We start with a 126-residue nanobody set against a CENP-V/GFA domain-containing protein from Pseudomonadota. It sits across strands and short helical stretches of the target, held mainly by CDR2 and CDR3.

The target sequence: MSDIYQGSCLCTAVRYELQTAPKAVSHCHCSQCRKGHGALFATYGSVPRGALRILEGADYLTEYPSSESVLRAFCARCGSSLFWSRSQGEFADWISVALATLDTPFTPQKHKHIHLDSAVHGYPHT

The starting nanobody: QVQLQESGGGLVQAGGSLTLSCAVSGLTFSNSYMGWFRQAPGKEREFVAAIIWLYNATYYTDSVKGRFTISRDNAKNTVFLQMNSLKPEDTAVYYCAAATYIIAGGLRNPRGYDYWGQGTQVTVSS

The predicted pose of the binder on its target:
């Protein structure tokens, strides 16, 4: 049985579907991820671009160009951070999804923390 | 340098069909947002249709839903507007537009697009 994963923003205006399980799960502590999510780190998993479909609410998507080649998508209605993408390089055919916005249960087999040198001090993940 | 070139305009009788093409160069086609706008004499430029490749979504203004279809061919870096059941009210200069990221509501607003073609005339006779 194929697994299909659905997710949504906080206000549920944006709803999306993944046709495959997210891969390359990471917990990113870089300053952009911390500030973009208002959190100590952000957890992403990646799918091929063609595996992501917006089911509803694409009109609420807003992208912030956080660097020359990186776009961060969020819901303009409620602020939920949803997607991360790169326009060029080896990952341009992938899109990363903020895994905390999944509604379908998903447990990654492997995951890692990245950019720990930018992590907030005094929290026990380090 | 980014260039957008429209083609396929012309004169057609009411009820007829036309296909507009927009050839895109100088822009990374992945993550690009493409739209069609039209402007009748003495009127403001208005939204017709948009396609969001990264999120697999399409949008139409209400007056063209069910009659117009926006699509793309990645191999040719070309966006199409198939126009069926044409009415005299569809008479306008049609413009292709592109953006490298979106802001909520910006797909329907000319200010949401950074690059524009020169336009192609569509005339629908009664």
């Amino acid at each position: 049985m194929s697994d299909i994963y659905q997710g949504s923003c906080l206000c549920t205006a944006v709803r999306y579907e993944l046709q495959t399980a997210p891969k390359a799960v990471s917990h990113c502590h870089c300053s952009q991820c911390r500030k973009g999510h208002g959190a100590l780190f952000a957890t992403y998993g990646s799918v091929p671009r063609g595996a992501l479909r917006i089911l509803e609410g694409a009109d609420y998507l807003t992208e912030y160009p956080s660097s020359e080649s990186v776009l961060r998508a969020f819901c303009a209605r409620c602020g939920s951070s949803l997607f991360w993408s790169r326009s060029q390089g080896e990952f341009a055919d992938w899109i990363s999804v903020a895994l905390a916005t999944l509604d379908t249960p998903f447990t990654p087999q492997k995951h890692k923390h990245i950019h720990l040198d930018s992590a907030v001090h005094g929290y026990p993940h380090t | 340098q980014v260039q957008l070139q429209e083609s396929g305009g012309g004169l057609v009788q009411a009820g007829g069909s036309l296909t507009l093409s927009c050839a895109v160069s100088g822009l990374t086609f992945s993550n690009s947002y493409m739209g069609w706008f039209r402007q009748a004499p003495g009127k403001e430029r208005e939204f017709v249709a948009a396609i969001i490749w990264l999120y697999n979504a399409t949008y139409y203004t209400d007056s063209v839903k069910g009659r117009f279809t926006i699509s793309r061919d990645n191999a040719k870096n070309t966006v199409f507007l198939q126009m069926n059941s044409l009415k005299p009210e569809d008479t306008a200069v049609y413009y292709c537009a592109a953006a490298t990221y979106i802001i909520a509501g910006g797909l329907r607003n000319p200010r949401g697009y950074d690059y524009w073609g020169q336009g192609t005339q569509v005339t629908v006779s009664s």

Every complex here is modelled, and every binding outcome is a prediction, not a measurement. Residues are numbered sequentially along each chain, without an antibody scheme.

In CDR2, Y55 lies among target L52, I54, L61 and F83 and hydrogen bonds to target E63, while binder L54 rests against target R49 and I95. In CDR3, I102 contacts target L61 and pairs backbones with E63, and binder R108 forms a salt bridge with target D59. We compare each design with the best so far, which we call the reference.

The first design carries W53E and A57T, and it is predicted to bind more strongly than the starting reference. Binder W53 leans on target R49, whereas E53 finds no lasting partner. Binder position 57 goes the other way: alanine has no steady contact, but threonine hydrogen bonds to the backbone of target I54. That bond to a strand plausibly helps, though we cannot separate the two substitutions. Both are carried forward.

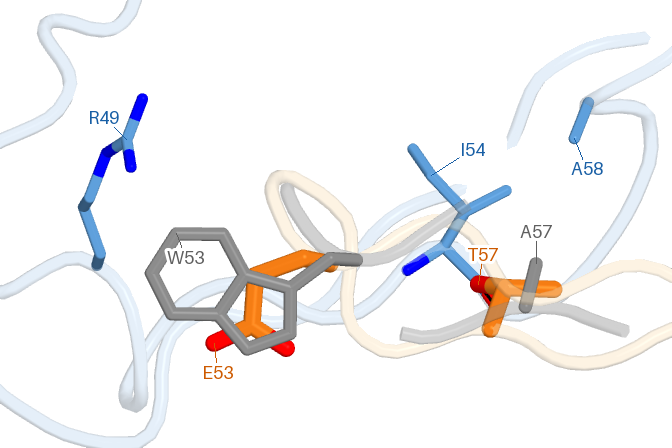
W53E and A57T near target R49, I54 and A58, with old side chains gray, new ones orange and target residues blue. Only one of the repeated predictions is pictured each time, with dashes for its possible hydrogen bonds; the discussion ignores those that don't recur across predictions.

After Y101R and I103R in CDR3, predicted binding improves greatly. Binder R101 keeps the tyrosine's contacts with target P65 and L71 and adds a hydrogen bond to the backbone of E63. Arginine seems to suit this spot, offering a long hydrocarbon stem and a polar tip. Binder R103 only grazes target T62, which binder I102 now contacts, and binder A104 loses its backbone hydrogen bond there. The credit belongs to the pair, and both join the reference.

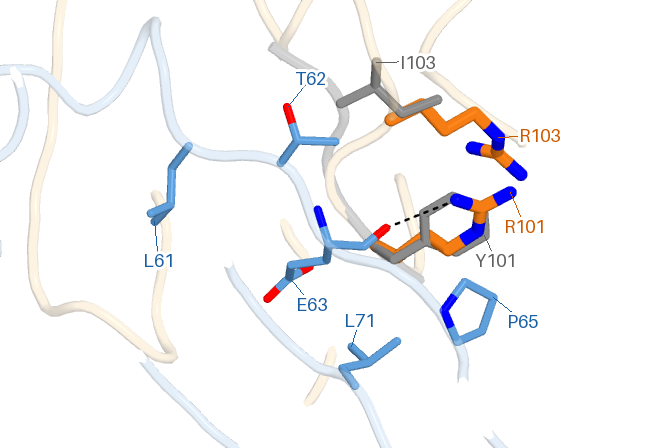
Y101R and I103R beside target L61, T62, E63, P65 and L71.

Now L54F in CDR2 versus the reference: the variant is predicted to bind more weakly. Phenylalanine touches the same target residues as leucine, R49, S85 and I95, so the contacts do not explain the loss. Perhaps the rigid ring fits less comfortably. We keep leucine.

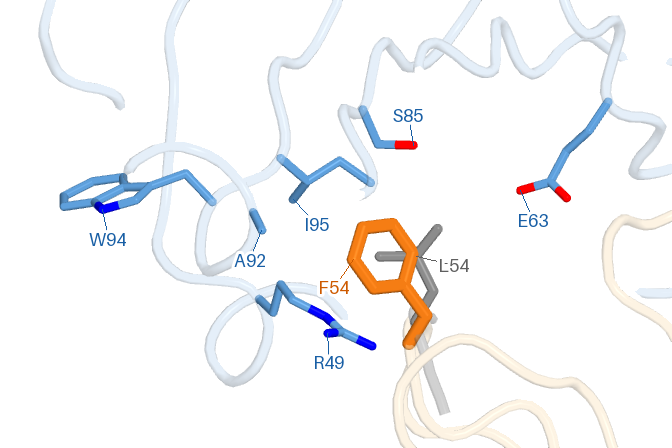
L54F among target residues including R49, S85 and I95.

Judged against the reference, the A104G design has a looser modelled hold. Either residue at this CDR3 position merely brushes target T62. Elsewhere, binder N31 loses its hydrogen bond to the backbone of target S87, and binder R101 leaves target L71. Glycine may make the loop too flexible, and alanine stays.

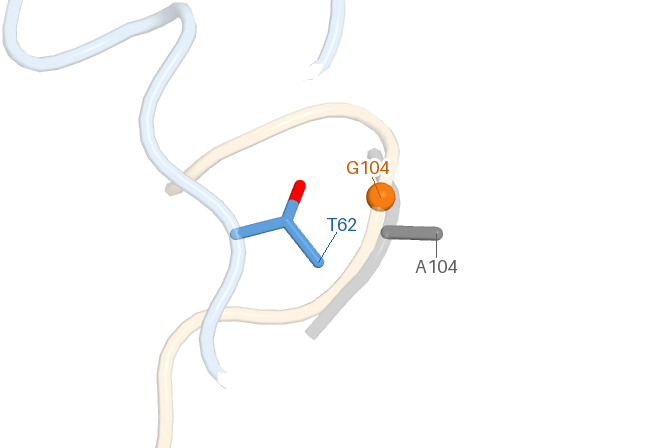
A104G next to target T62.

Here is the binder carrying Y33P and N56T, which roughly matches the reference in predicted binding. In CDR1, proline gives up the tyrosine's packing and hydrogen bond with target E63. In CDR2, threonine retains the asparagine's contact with target R53 and its bond to the backbone of target L52, but drops the bond to R49. Those lost contacts look dispensable, unless the substitutions offset each other. Neither is adopted.

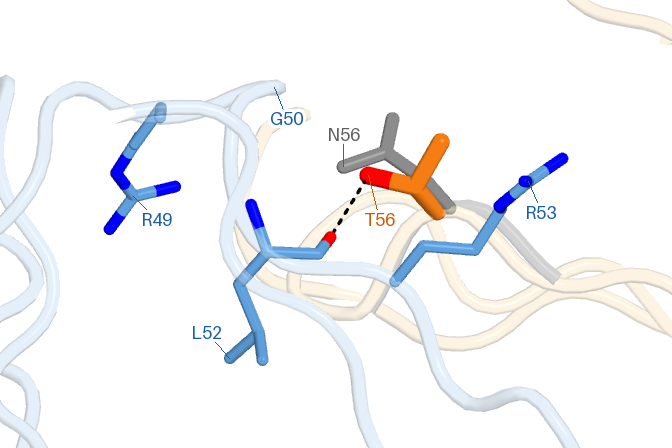
N56T with target R49, G50, L52 and R53.

With I52L, the binder appears in the model to bind more tightly. This CDR2 substitution only moves a branch along the side chain, and both isomers just skim target A58. The contacts offer no explanation for the gain, but leucine enters the reference.

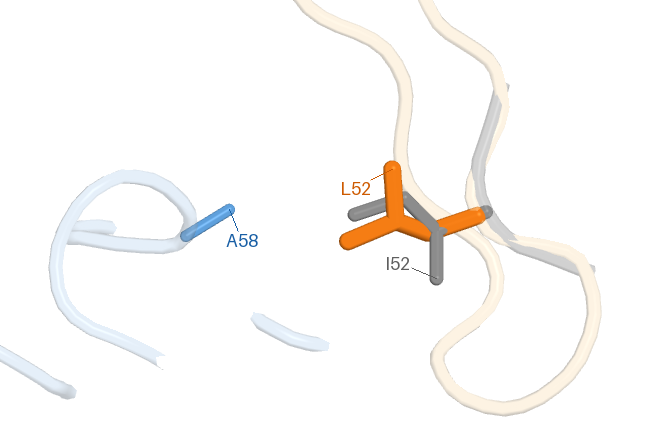
Binder I52L beside target A58.

Next we assess I102Y, and this design is predicted to bind far less strongly than the reference. Isoleucine lies against target L61, T62 and E63. Tyrosine preserves the backbone pairing with E63 and reaches target A58, hydrogen bonding to its backbone, but leaves T62. Although binder T28 and A104 gain contacts, binder Y55 loses target I95, and N31 and T57 also lose interactions. The larger ring may be accommodated at the expense of the other loops, so I102 remains.

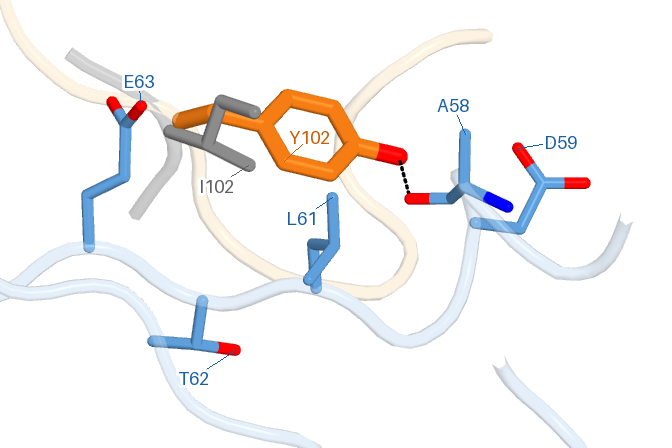
I102Y with target A58, D59, L61, T62 and E63.

After I102R at the same position, computed binding deteriorates sharply. The backbone bonds to target E63 survive, but the contact with target L61 goes. CDR3 picks up contacts at target T62 and D59, while binder Y55, N56 and T57 each give something up. Taken with the tyrosine result, this suggests a need for a compact, nonpolar side chain beside L61. The reference keeps isoleucine.

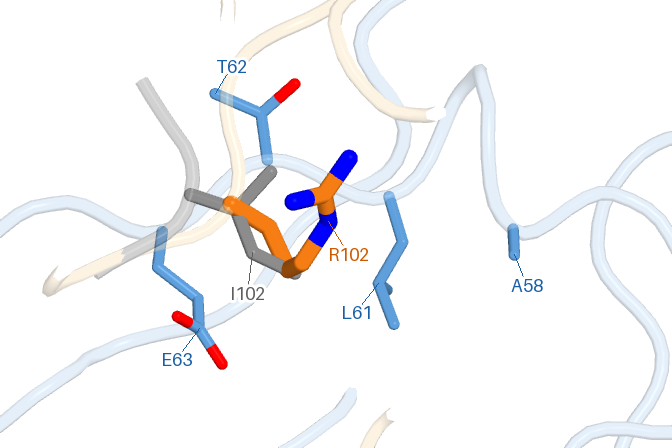
I102R with target A58, L61, T62 and E63.

So, Y59M in CDR2 versus the reference: the variant is expected to bind tighter. Both side chains rest on target A58, in a helical stretch, and no new contact accounts for the difference. Flexible methionine may simply settle better around that small alanine. We carry M59 forward.

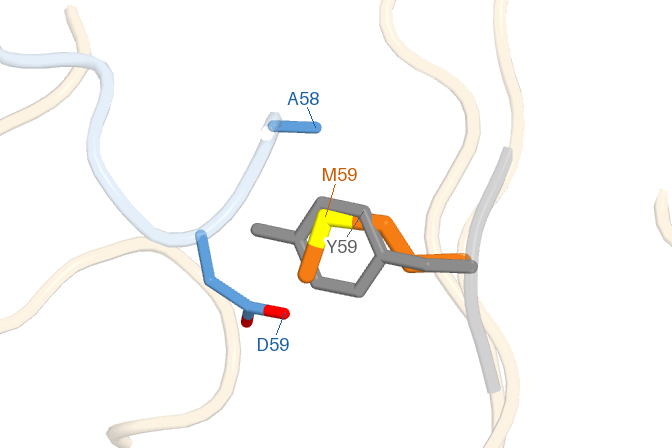
Y59M near target A58 and D59.

With Y55N and M59Q together, the predicted hold is far looser than that of the reference. Binder Y55 spans target L52, I54, L61, F83 and I95 and hydrogen bonds to E63; the small, polar asparagine engages only target R49. Binder Q59 trades methionine's packing for hydrogen bonds to the backbone of target A58 and L61 and a contact with D59. The whole nanobody also sits differently. Losing the aromatic anchor is the likely cause, although it is not tested alone, and we keep neither substitution.

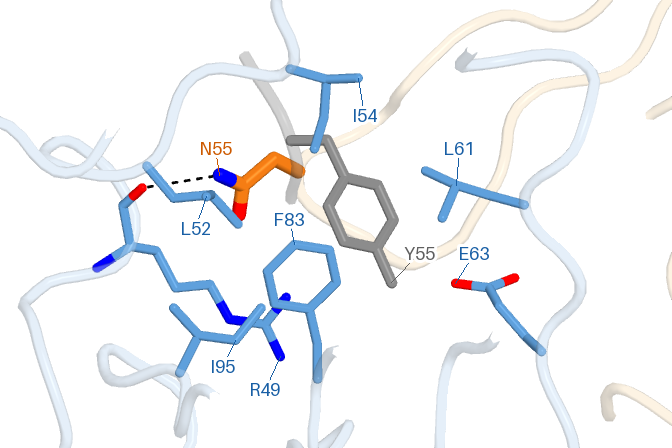
Y55N with target R49, L52, I54, L61, E63, F83 and I95.

The design carrying L52W and L54H underperforms the reference by a wide margin in predicted binding. Binder W52 meets target A58 more fully than leucine does and hydrogen bonds to its backbone. Binder H54 adds a hydrogen bond to target R49 but loses target I95. The new polar contacts apparently fail to make up for the added bulk or the lost nonpolar packing. Both leucines stay.

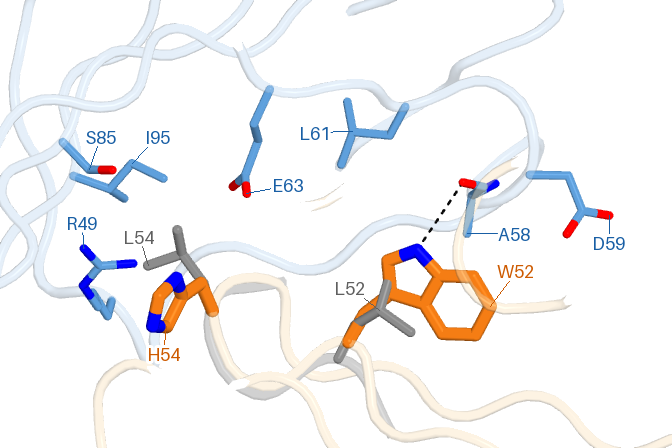
L52W and L54H amid target residues including R49, A58 and I95.

With N56D and T57R, the modelled binder appears to bind much less tightly. Binder D56 gains a salt bridge with target R53 but loses the bonds to the backbone of target R49 and L52, consistent with aspartate lacking asparagine's amide donor. Binder R57 bonds to the backbone of target L55, abandoning threonine's hold on target I54, and binder Y55 stops packing against target E63. Either substitution could be responsible, and the reference is unchanged.

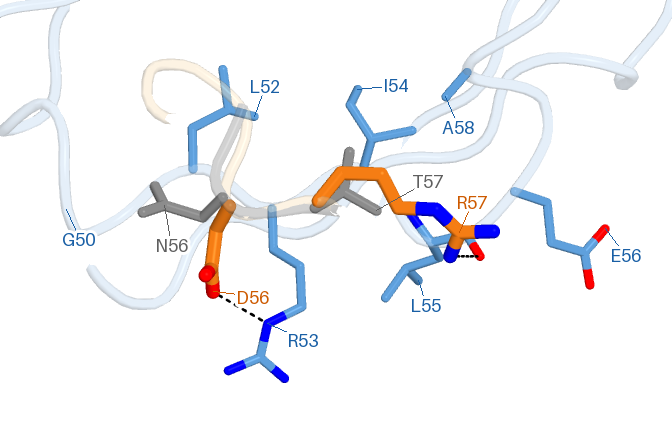
N56D and T57R along target L52, R53, I54 and L55.

When we assess M59Y with A104L, the design is predicted to bind less strongly than the reference. Binder position 59 still contacts target A58, and L104 only brushes target T62, as alanine does, along with A76. Restoring tyrosine undoes an earlier gain and may be enough to explain the decline, so leucine's own effect is unclear. We retain M59 and A104.

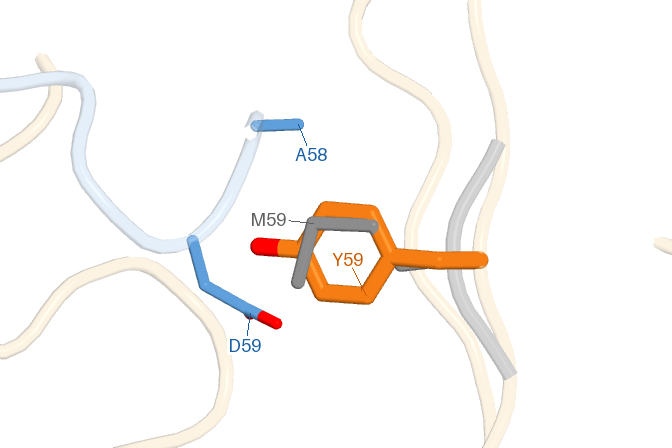
M59Y near target A58 and D59.

After the reversal L52I, predicted binding remains comparable. Both side chains hardly reach target A58, though binder T57 loses its bond to the backbone of target I54. Leucine came out ahead when binder position 59 was tyrosine, so its advantage may depend on context or be less secure than it first looked. It stays in the reference.

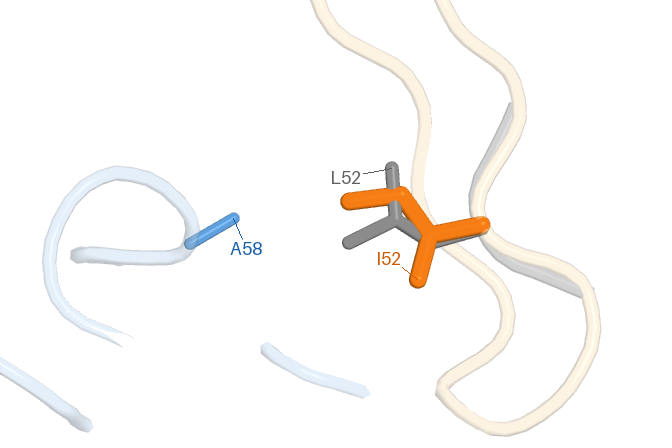
Binder L52I beside target A58.

Judged against the reference, the design with Y33Q and T57F has a looser computed hold. Binder Q33 loses the tyrosine's interactions with target E63. Binder F57 lies against target I54 and A58 but lacks threonine's hydrogen bond. Binder N31, N56 and M59 lose contacts, while T28, A104 and G105 gain some. Since an earlier design tolerates losing Y33, suspicion falls on the bulky F57, without proof. Neither substitution is kept.

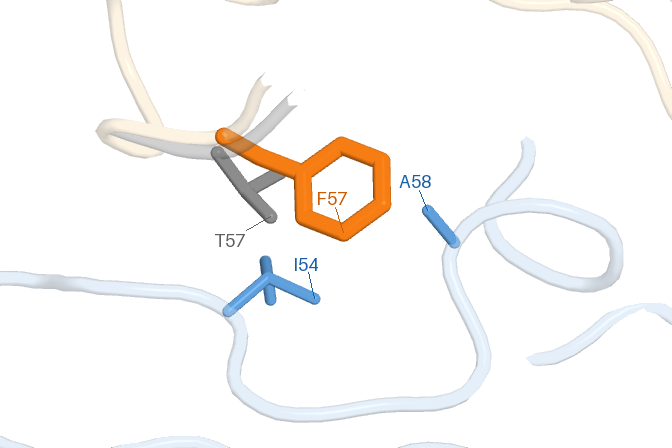
T57F with target I54 and A58.

The best design overall therefore carries I52L, W53E, A57T, Y59M, Y101R and I103R. It is predicted to bind far better than the start, and its interface is modelled with confidence.

Its sequence: QVQLQESGGGLVQAGGSLTLSCAVSGLTFSNSYMGWFRQAPGKEREFVAAILELYNTTMYTDSVKGRFTISRDNAKNTVFLQMNSLKPEDTAVYYCAAATRIRAGGLRNPRGYDYWGQGTQVTVSS

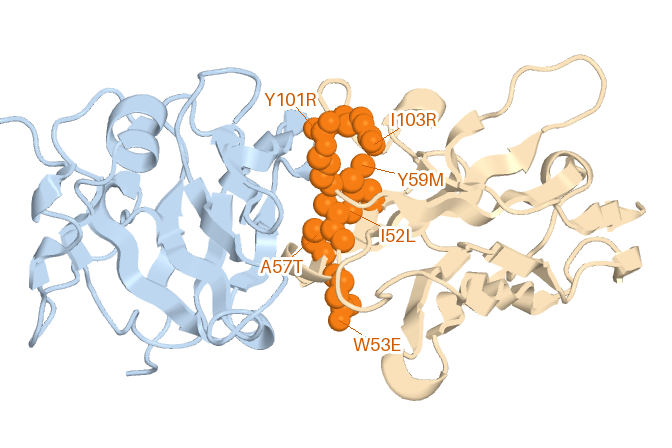
The whole final complex, with the target pale blue, the binder pale orange and side chains that differ from the start as orange spheres.

What does this target want from a binder? The predictions favor two anchors: tyrosine at binder position 55, covering the target's nonpolar strand residues while bonding to E63, and isoleucine at 102, resting against target L61 with its backbone paired to E63. Around these, they favor leucine at binder position 54, methionine at 59, leucine or isoleucine at 52, and alanine over glycine at 104. They also favor polar side chains that reach the target's backbone, as binder N56, T57 and R101 do, though that evidence comes from paired substitutions. Binder R108 maintains its salt bridge with target D59 but is never varied.

The predictions disfavor rings at binder position 54, tyrosine or arginine at 102, and designs that put bulk at 57 or remove the ring at 55. An extra hydrogen bond or salt bridge is no guarantee: several designs gain one while disturbing existing contacts, and their predicted binding falls steeply.